The binder covered a patch of the CinA C-terminal domain-containing protein from an Oscillospiraceae bacterium where an exposed strand runs beside two helices. This surface mixes hydrophobic side chains with lysines and acidic residues.

Target sequence: MNNKTYETSAAAVALLKDNGFTVAVAESCTGGLLSSYLTAVPGVSAVYELGVTSYSCRIKNKILGVKEETLDAFGAVSENTAREMAEGVRQKAGSDIGLSVTGVAGPDDSEGHAPGLVFIAAADKGGTRVKKLNIDPINRETVRETAVKAVLELLIKTVEEVAK

Starting minibinder, 80 residues: GIDDIDQSALERSTLAKLLVDRDGKLDEYVFYADAPGVRDRVIAKARELRREARPSDRLRIILVMRLASGREIRQVLVER

Predicted starting complex, target first:
């Protein structure tokens, strides 16, 4: 576990607890690593509702409600899919915030995209914020770790905005 | 400039990224701050992006280094 990433996770969890907000996460390329960093923080059960790791388009549709039209038109690695994953997991958990991450960790390409292309999203009652990231594709492990760090930073900013 | 990256700030950062604005097209290039040689990787990417932009493009590349405190250190690497 990376100490800097853990510190960011601990800050995010503290902020959620301070504001009484709950979170659910939908992962693909990070494979549960985001959930692992969040759940490593003592007391996270007060704020963490659900983690879903969805690798296939079928499961993204079936479990998270990502539209077949979205998957057909844009693919699993896209802004549109990241948005719908975050919104879907939020609805499924009934949480205040839903997070998503979908992308290409590598070493192989996916959907014609090279490793390092990652979309992250945070959904709340006011809407959904999506970011496209071009992560430096050193290797699969660093892409996954960097994506988790970026999602945790997005979570912190989202909680700060919602709490206003 | 591209070669003026604050190595100490980069090493202390929890997340490092290049924010790129090319004629209004916005992109983020994100780096694993703990990677060996991350400074050289950031420099190489910034140079590649400058090389790929057309001479007529408005181009701004900013290095953002987020510290554990939540503070950001920003360096303008390219602006034209």
């Amino acid at each position: 576990m990376n100490n800097k990433t853990y510190e960011t996770s601990a800050a995010a969890v503290a902020l959620l607890k301070d504001n009484g907000f709950t979170v659910a996460v939908a992962e693909s390329c990070t494979g549960g690593l985001l959930s692992s960093y969040l759940t490593a923080v003592p007391g996270v059960s007060a704020v963490y509702e659900l983690g879903v790791t969805s690798y296939s388009c079928r499961i993204k549709n079936k479990i998270l409600g990502v539209k077949e039209e979205t998957l057909d038109a844009f693919g699993a690695v896209s802004e549109n899919t990241a948005r719908e994953m975050a919104e879907g997991v939020r609805q499924k958990a009934g949480s205040d915030i839903g997070l998503s991450v979908t992308g290409v960790a590598g070493p192989d390409d996916s959907e014609g995209h090279a490793p390092g292309l990652v979309f992250i999203a945070a959904a709340d009652k006011g809407g959904t914020r999506v970011k496209k990231l071009n992560i430096d594709p050193i290797n699969r492990e660093t892409v996954r770790e960097t994506a988790v760090k970026a999602v945790l930073e997005l979570l912190i900013k989202t909680v700060e905005e919602v709490a206003k | 400039g591209i070669d003026d990256i604050d190595q100490s700030a980069l090493e202390r950062s929890t997340l490092a990224k290049l924010l790129v604005d090319r004629d209004g097209k916005l992109d983020e290039y994100v780096f694993y701050a703990d990677a060996p040689g991350v400074r050289d990787r950031v420099i190489a990417k910034a140079r590649e992006l400058r090389r790929e932009a057309r001479p007529s493009d408005r181009l701004r590349i900013i290095l953002v280094m987020r510290l554990a405190s939540g503070r950001e250190i920003r360096q303008v690497l390219v602006e034209r």

All structures and changes in binding described here were computed, not measured in the lab.

At the start, the binder's second strand paired with the target's strand through backbone hydrogen bonds, while its first strand lay against the helices at target K4 and K149. Each variant was made from the best design so far and compared with it.

## Variant 1: position 28

Mutating E to H at position 28 left the predicted stability of the complex about the same. This second-strand residue lost its salt bridge to target K131 but kept its backbone hydrogen bonds to target N134. The bridge may have been dispensable, or offset by new contacts elsewhere, including one between binder D34 and target K149. The mutation was not kept.

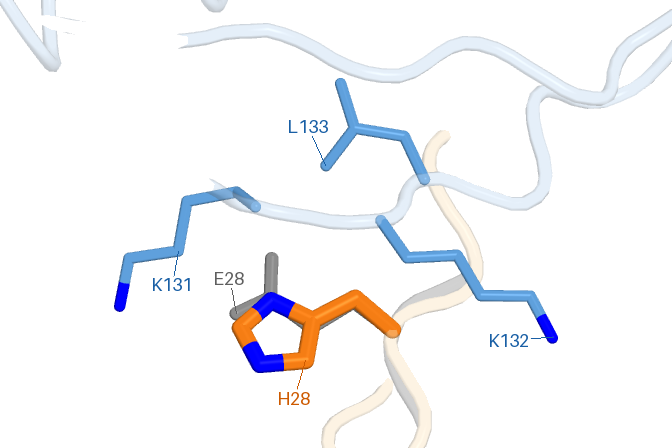
E to H at position 28, with the old side chain in gray, the new one in orange, and target K131, K132 and L133 in blue. Only one of the repeated predictions is pictured each time, with dashes for its possible hydrogen bonds; a bond that most other predictions lack is treated as absent in the text.

## Variant 2: positions 14, 22 and 49

Combining T to G at position 14, R to A at position 22 and L to I at position 49 gave a large predicted loss. Only binder T14, in the first strand, had made steady contact, resting on target K4 and forming a backbone hydrogen bond with target K149. Glycine may have loosened that strand, but the variant could not be placed reliably on the target, and no single mutation can be blamed.

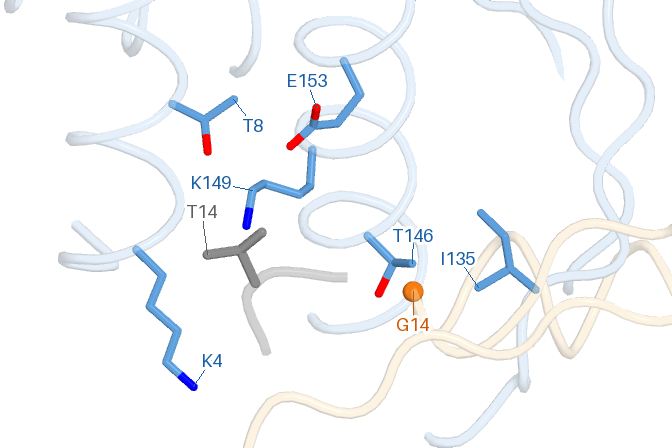
T to G at position 14, laid onto the earlier design's pose near target K4, T8 and K149.

## Variant 3: positions 29, 34 and 66

Together, Y to Q at position 29, D to S at position 34 and R to V at position 66 were predicted to destabilize the complex greatly. The binder's loop residue D34 had formed a hydrogen bond with target N2 and a salt bridge with target K4, whereas serine only grazed them. Binder Q29 still lay against target N134, and binder V66 touched target E153 without arginine's salt bridge. The lost polar contacts may have mattered, but their effects could not be separated.

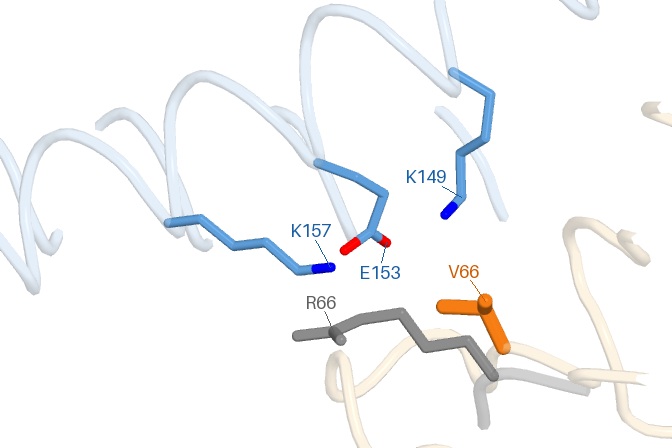
R to V at position 66, with target K149, E153 and K157.

## Variant 4: position 14

Changing T to L at position 14 was predicted to stabilize the complex. Threonine had packed only against target K4, while leucine also reached target T8 and K149 and kept the backbone hydrogen bond. Lysines have long hydrocarbon stems, which probably suit a larger nonpolar neighbor. Binder K17 also gained a salt bridge to target E153. This became the best design so far.

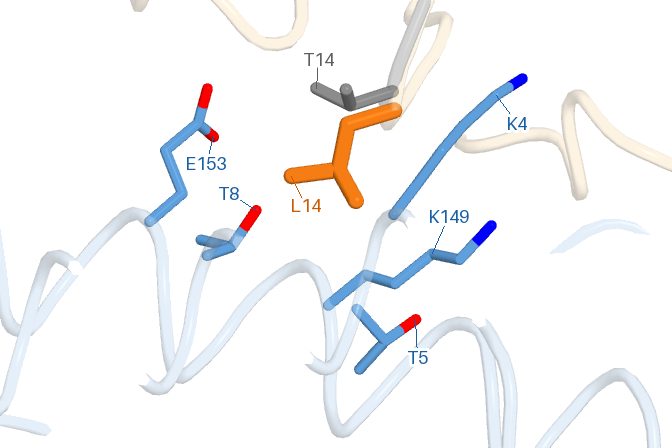
T to L at position 14, among target K4, T8 and K149.

## Variant 5: position 68

The mutation A to P at position 68 made no clear difference to predicted binding. Alanine in this binder loop had no consistent contact, and proline reached target K4. That extra touch apparently added little, and the design retained alanine.

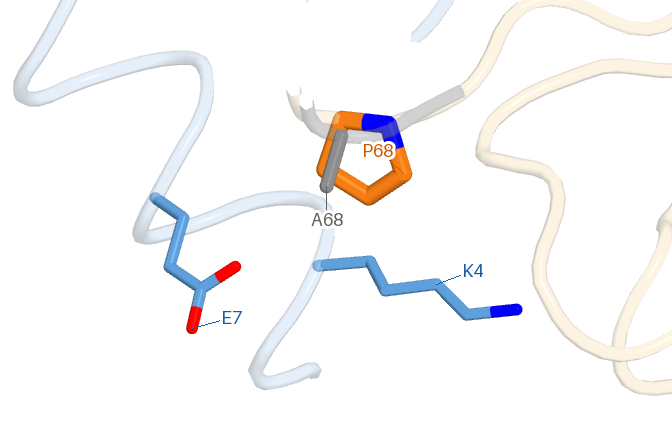
A to P at position 68, beside target K4 and E7.

## Variant 6: position 41

A large predicted loss followed from R to F at position 41. From the binder's second helix, arginine had formed a salt bridge with D136 and leaned on I138, both in a target loop. Phenylalanine preserved only the packing, suggesting that the charge pair was the valuable part.

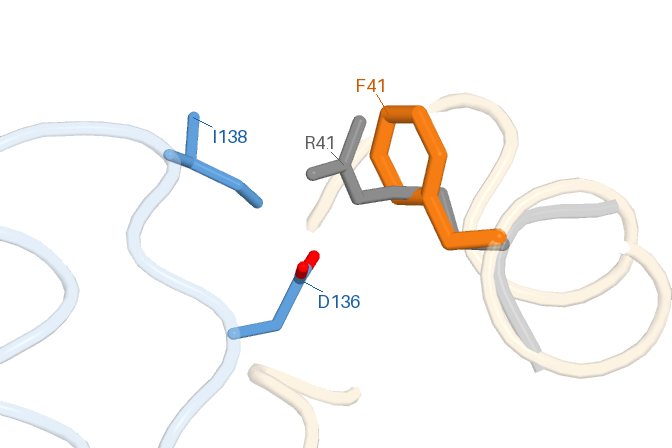
R to F at position 41, with target D136 and I138.

## Variant 7: position 29

Mutating Y to S at position 29 was predicted to destabilize the complex. The tyrosine, on the binder's second strand, had rested against target N134, which serine hardly reached. A broad ring probably covers this part of the strand pairing better than a small side chain can.

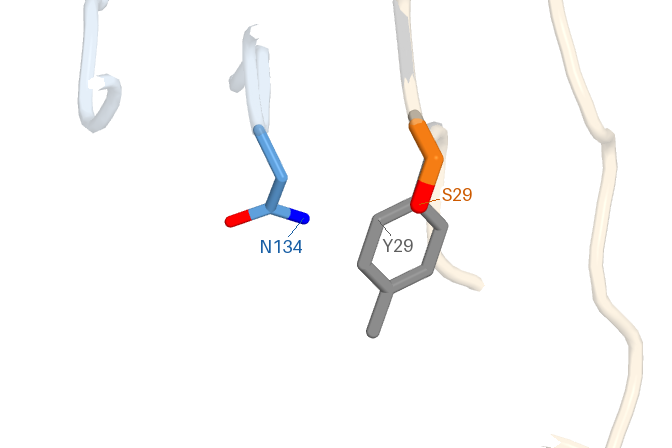
Y to S at position 29, next to target N134.

## Variant 8: position 32

With Y to K at position 32, the predicted loss was large. The second-strand tyrosine had spread across T142, E145 and K149 on a target helix, and lysine retained only the T142 contact. Binder D34 also lost its salt bridge to target K4. Reduced packing and a positive charge placed near target K149 may both have contributed.

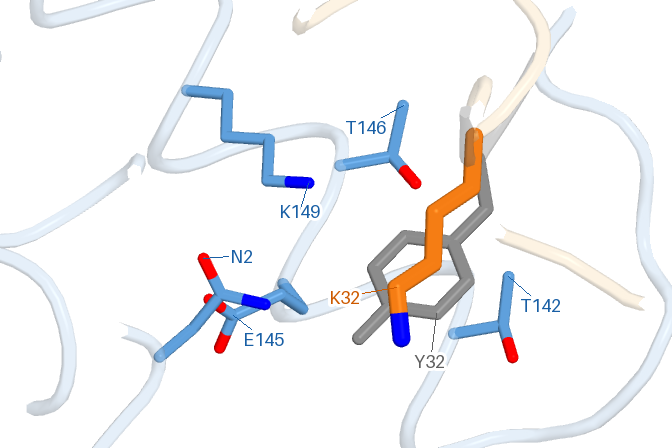
Y to K at position 32, with target T142, E145 and K149.

## Variant 9: position 14

Changing L to G at position 14 brought a predicted loss. Leucine's packing against target K4, T8 and K149 dwindled to faint contact with the two lysines, and the backbone hydrogen bond disappeared. Binder D34 and R66 each lost a salt bridge too, so leucine may help seat the surrounding interface.

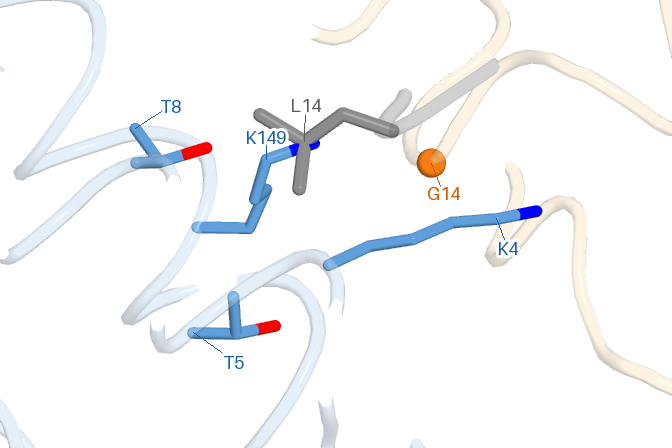
L to G at position 14, near target K4, T8 and K149.

## Variant 10: positions 17, 29 and 49

The combination of K to A at position 17, Y to L at position 29 and L to I at position 49 was predicted to destabilize the complex. Alanine removed the first strand's salt bridge to target E153, binder L29 scarcely met target N134, and position 49 stayed off the interface. Binder E28 also lost a strand-pairing hydrogen bond to target N134. Poorer pairing is a plausible cause, though the mutations were not separated here.

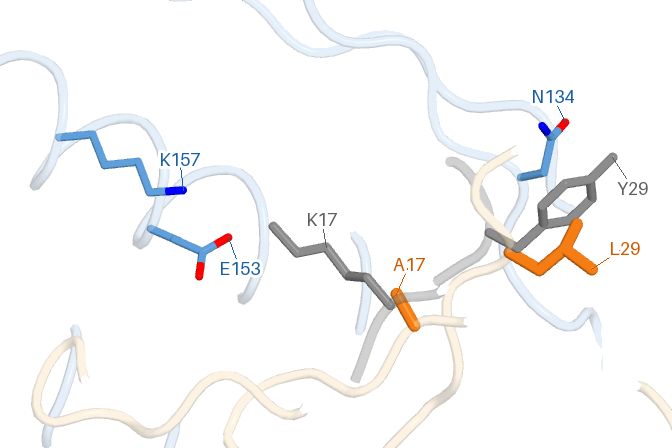
K to A at position 17 and Y to L at position 29, with target N134, E153 and K157.

## Variant 11: positions 27, 28 and 35

Mutating D to L at position 27, E to D at position 28 and A to I at position 35 produced a predicted loss. The shorter binder D28 kept its backbone hydrogen bonds but gave up the salt bridge to target K131 and the packing against target L133. Position 27 lost its faint contacts, while binder I35 gained packing against target I138. Since histidine at position 28 had been tolerated without the bridge, that loss alone may not explain the result.

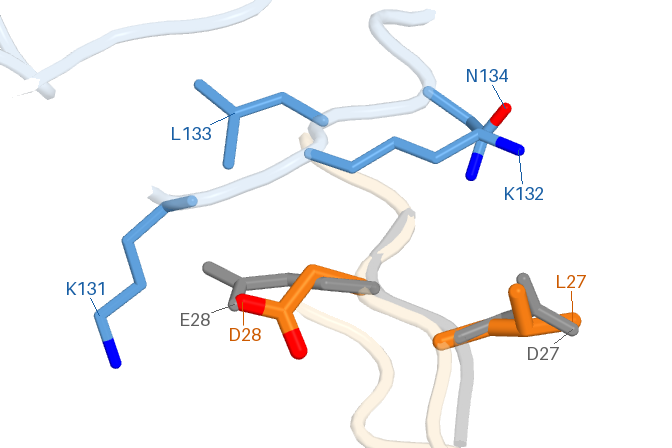
E to D at position 28 and D to L at position 27, along target K131, K132, L133 and N134.

## Variant 12: positions 14, 30 and 32

A variant with L to T at position 14, V to I at position 30 and Y to D at position 32 was predicted to destabilize the complex. Binder I30 made the same contacts as valine, and binder D32 traded some of tyrosine's packing for a salt bridge to target K149. Threonine gave up leucine's packing against target T8 and K149. That reversal is a likely contributor, because variant 4 had compared these two residues directly.

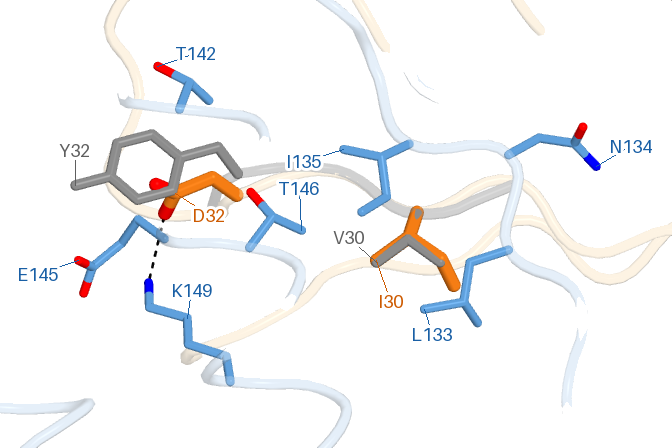
V to I at position 30 and Y to D at position 32, with target L133, I135, T142, T146 and K149.

## Variant 13: position 66

On its own, R to V at position 66 gave a predicted gain. The third-strand arginine had formed a salt bridge with target E153 but also sat near the positive target K157. Valine still packed against target E153, and binder A68 gained a backbone hydrogen bond to target T8. Relief of repulsion, along with valine's preference for strands, may have outweighed the lost bridge. This became the best design so far, and it suggests that the loss in variant 3 involved the other mutations.

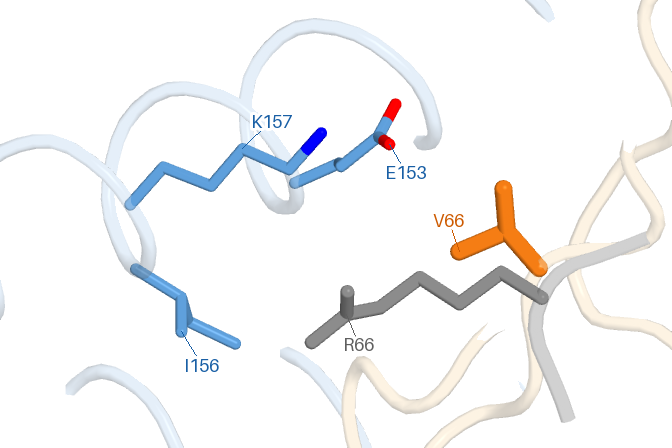
R to V at position 66, facing target E153, I156 and K157.

## Variant 14: position 29

Changing Y to L at position 29 was predicted to destabilize the complex sharply. Leucine still touched target N134, but the neighboring binder E28 lost its packing against target L133 and one backbone hydrogen bond to target N134. Tyrosine may therefore help hold this stretch of strand in place, in a way that hydrophobicity alone does not.

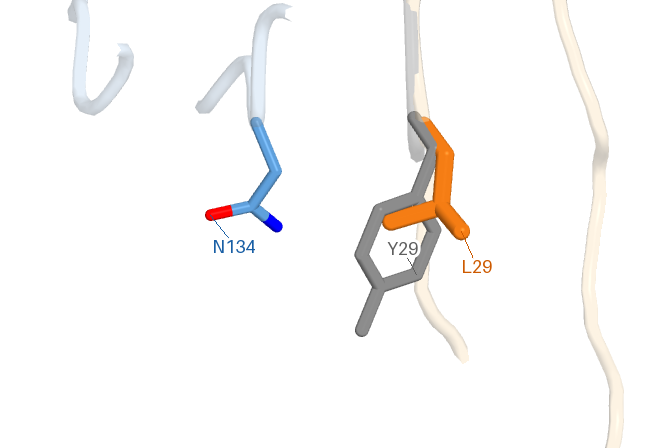
Y to L at position 29, beside target N134.

## Variant 15: positions 32, 38 and 68

Together, Y to D at position 32, V to A at position 38 and A to P at position 68 were predicted to stabilize the complex. Binder D32 replaced tyrosine's packing with a salt bridge to target K149, a charge match that lysine could not offer. Binder P68 added contact with target K4 while retaining those with target E7 and T8, and position 38 had no lasting contact before or after. Proline had been neutral alone and aspartate had appeared in a losing combination, so no one mutation can take the credit. All three were kept.

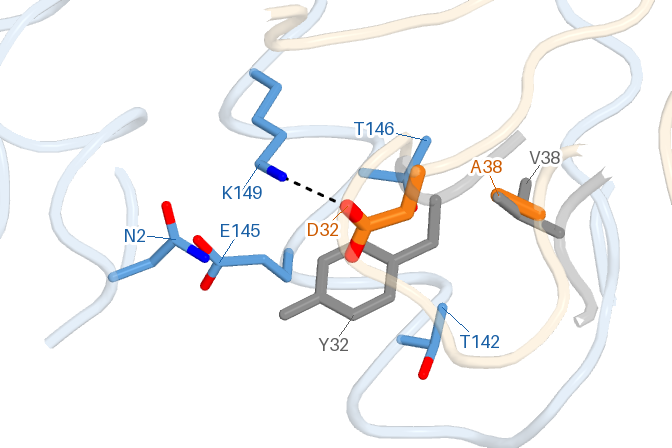
Y to D at position 32 and V to A at position 38, with target T142, E145 and K149.

## What the target wants from a binder

Variant 15 was the best design overall, with a large predicted gain over the start. It carried L14, D32, A38, V66 and P68.

Final sequence: GIDDIDQSALERSLLAKLLVDRDGKLDEYVFDADAPGARDRVIAKARELRREARPSDRLRIILVMVLPSGREIRQVLVER

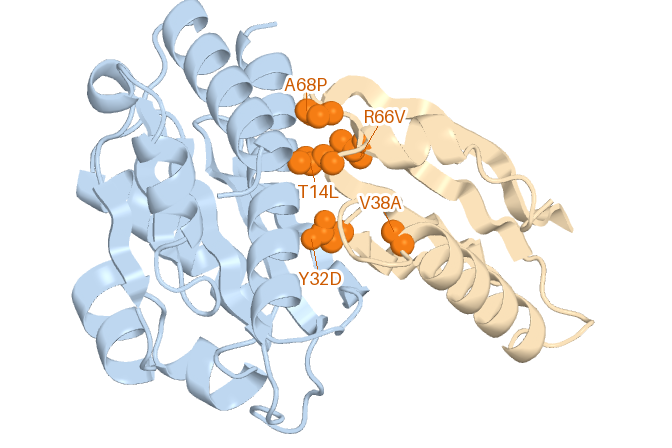
The final complex, with the target in pale blue, the binder in pale orange and side chains that differ from the start as orange spheres.

The predictions favor a binder strand paired with the backbone of target N134 and D136, with nonpolar binder V30 against target L133, I135 and T146. Around that pairing, single mutations support tyrosine at binder position 29, arginine at 41 opposite target D136, leucine at 14 between target K4 and K149, and valine over arginine at 66. Aspartate at 32 and 34 near the target's lysines and proline at 68 fit the best model, though their support comes only from combinations.

The predictions disfavor shrinking binder position 14, replacing the ring at 29 with serine or leucine, removing the positive charge at 41, and placing one at 32 or 66, near target K149 and K157.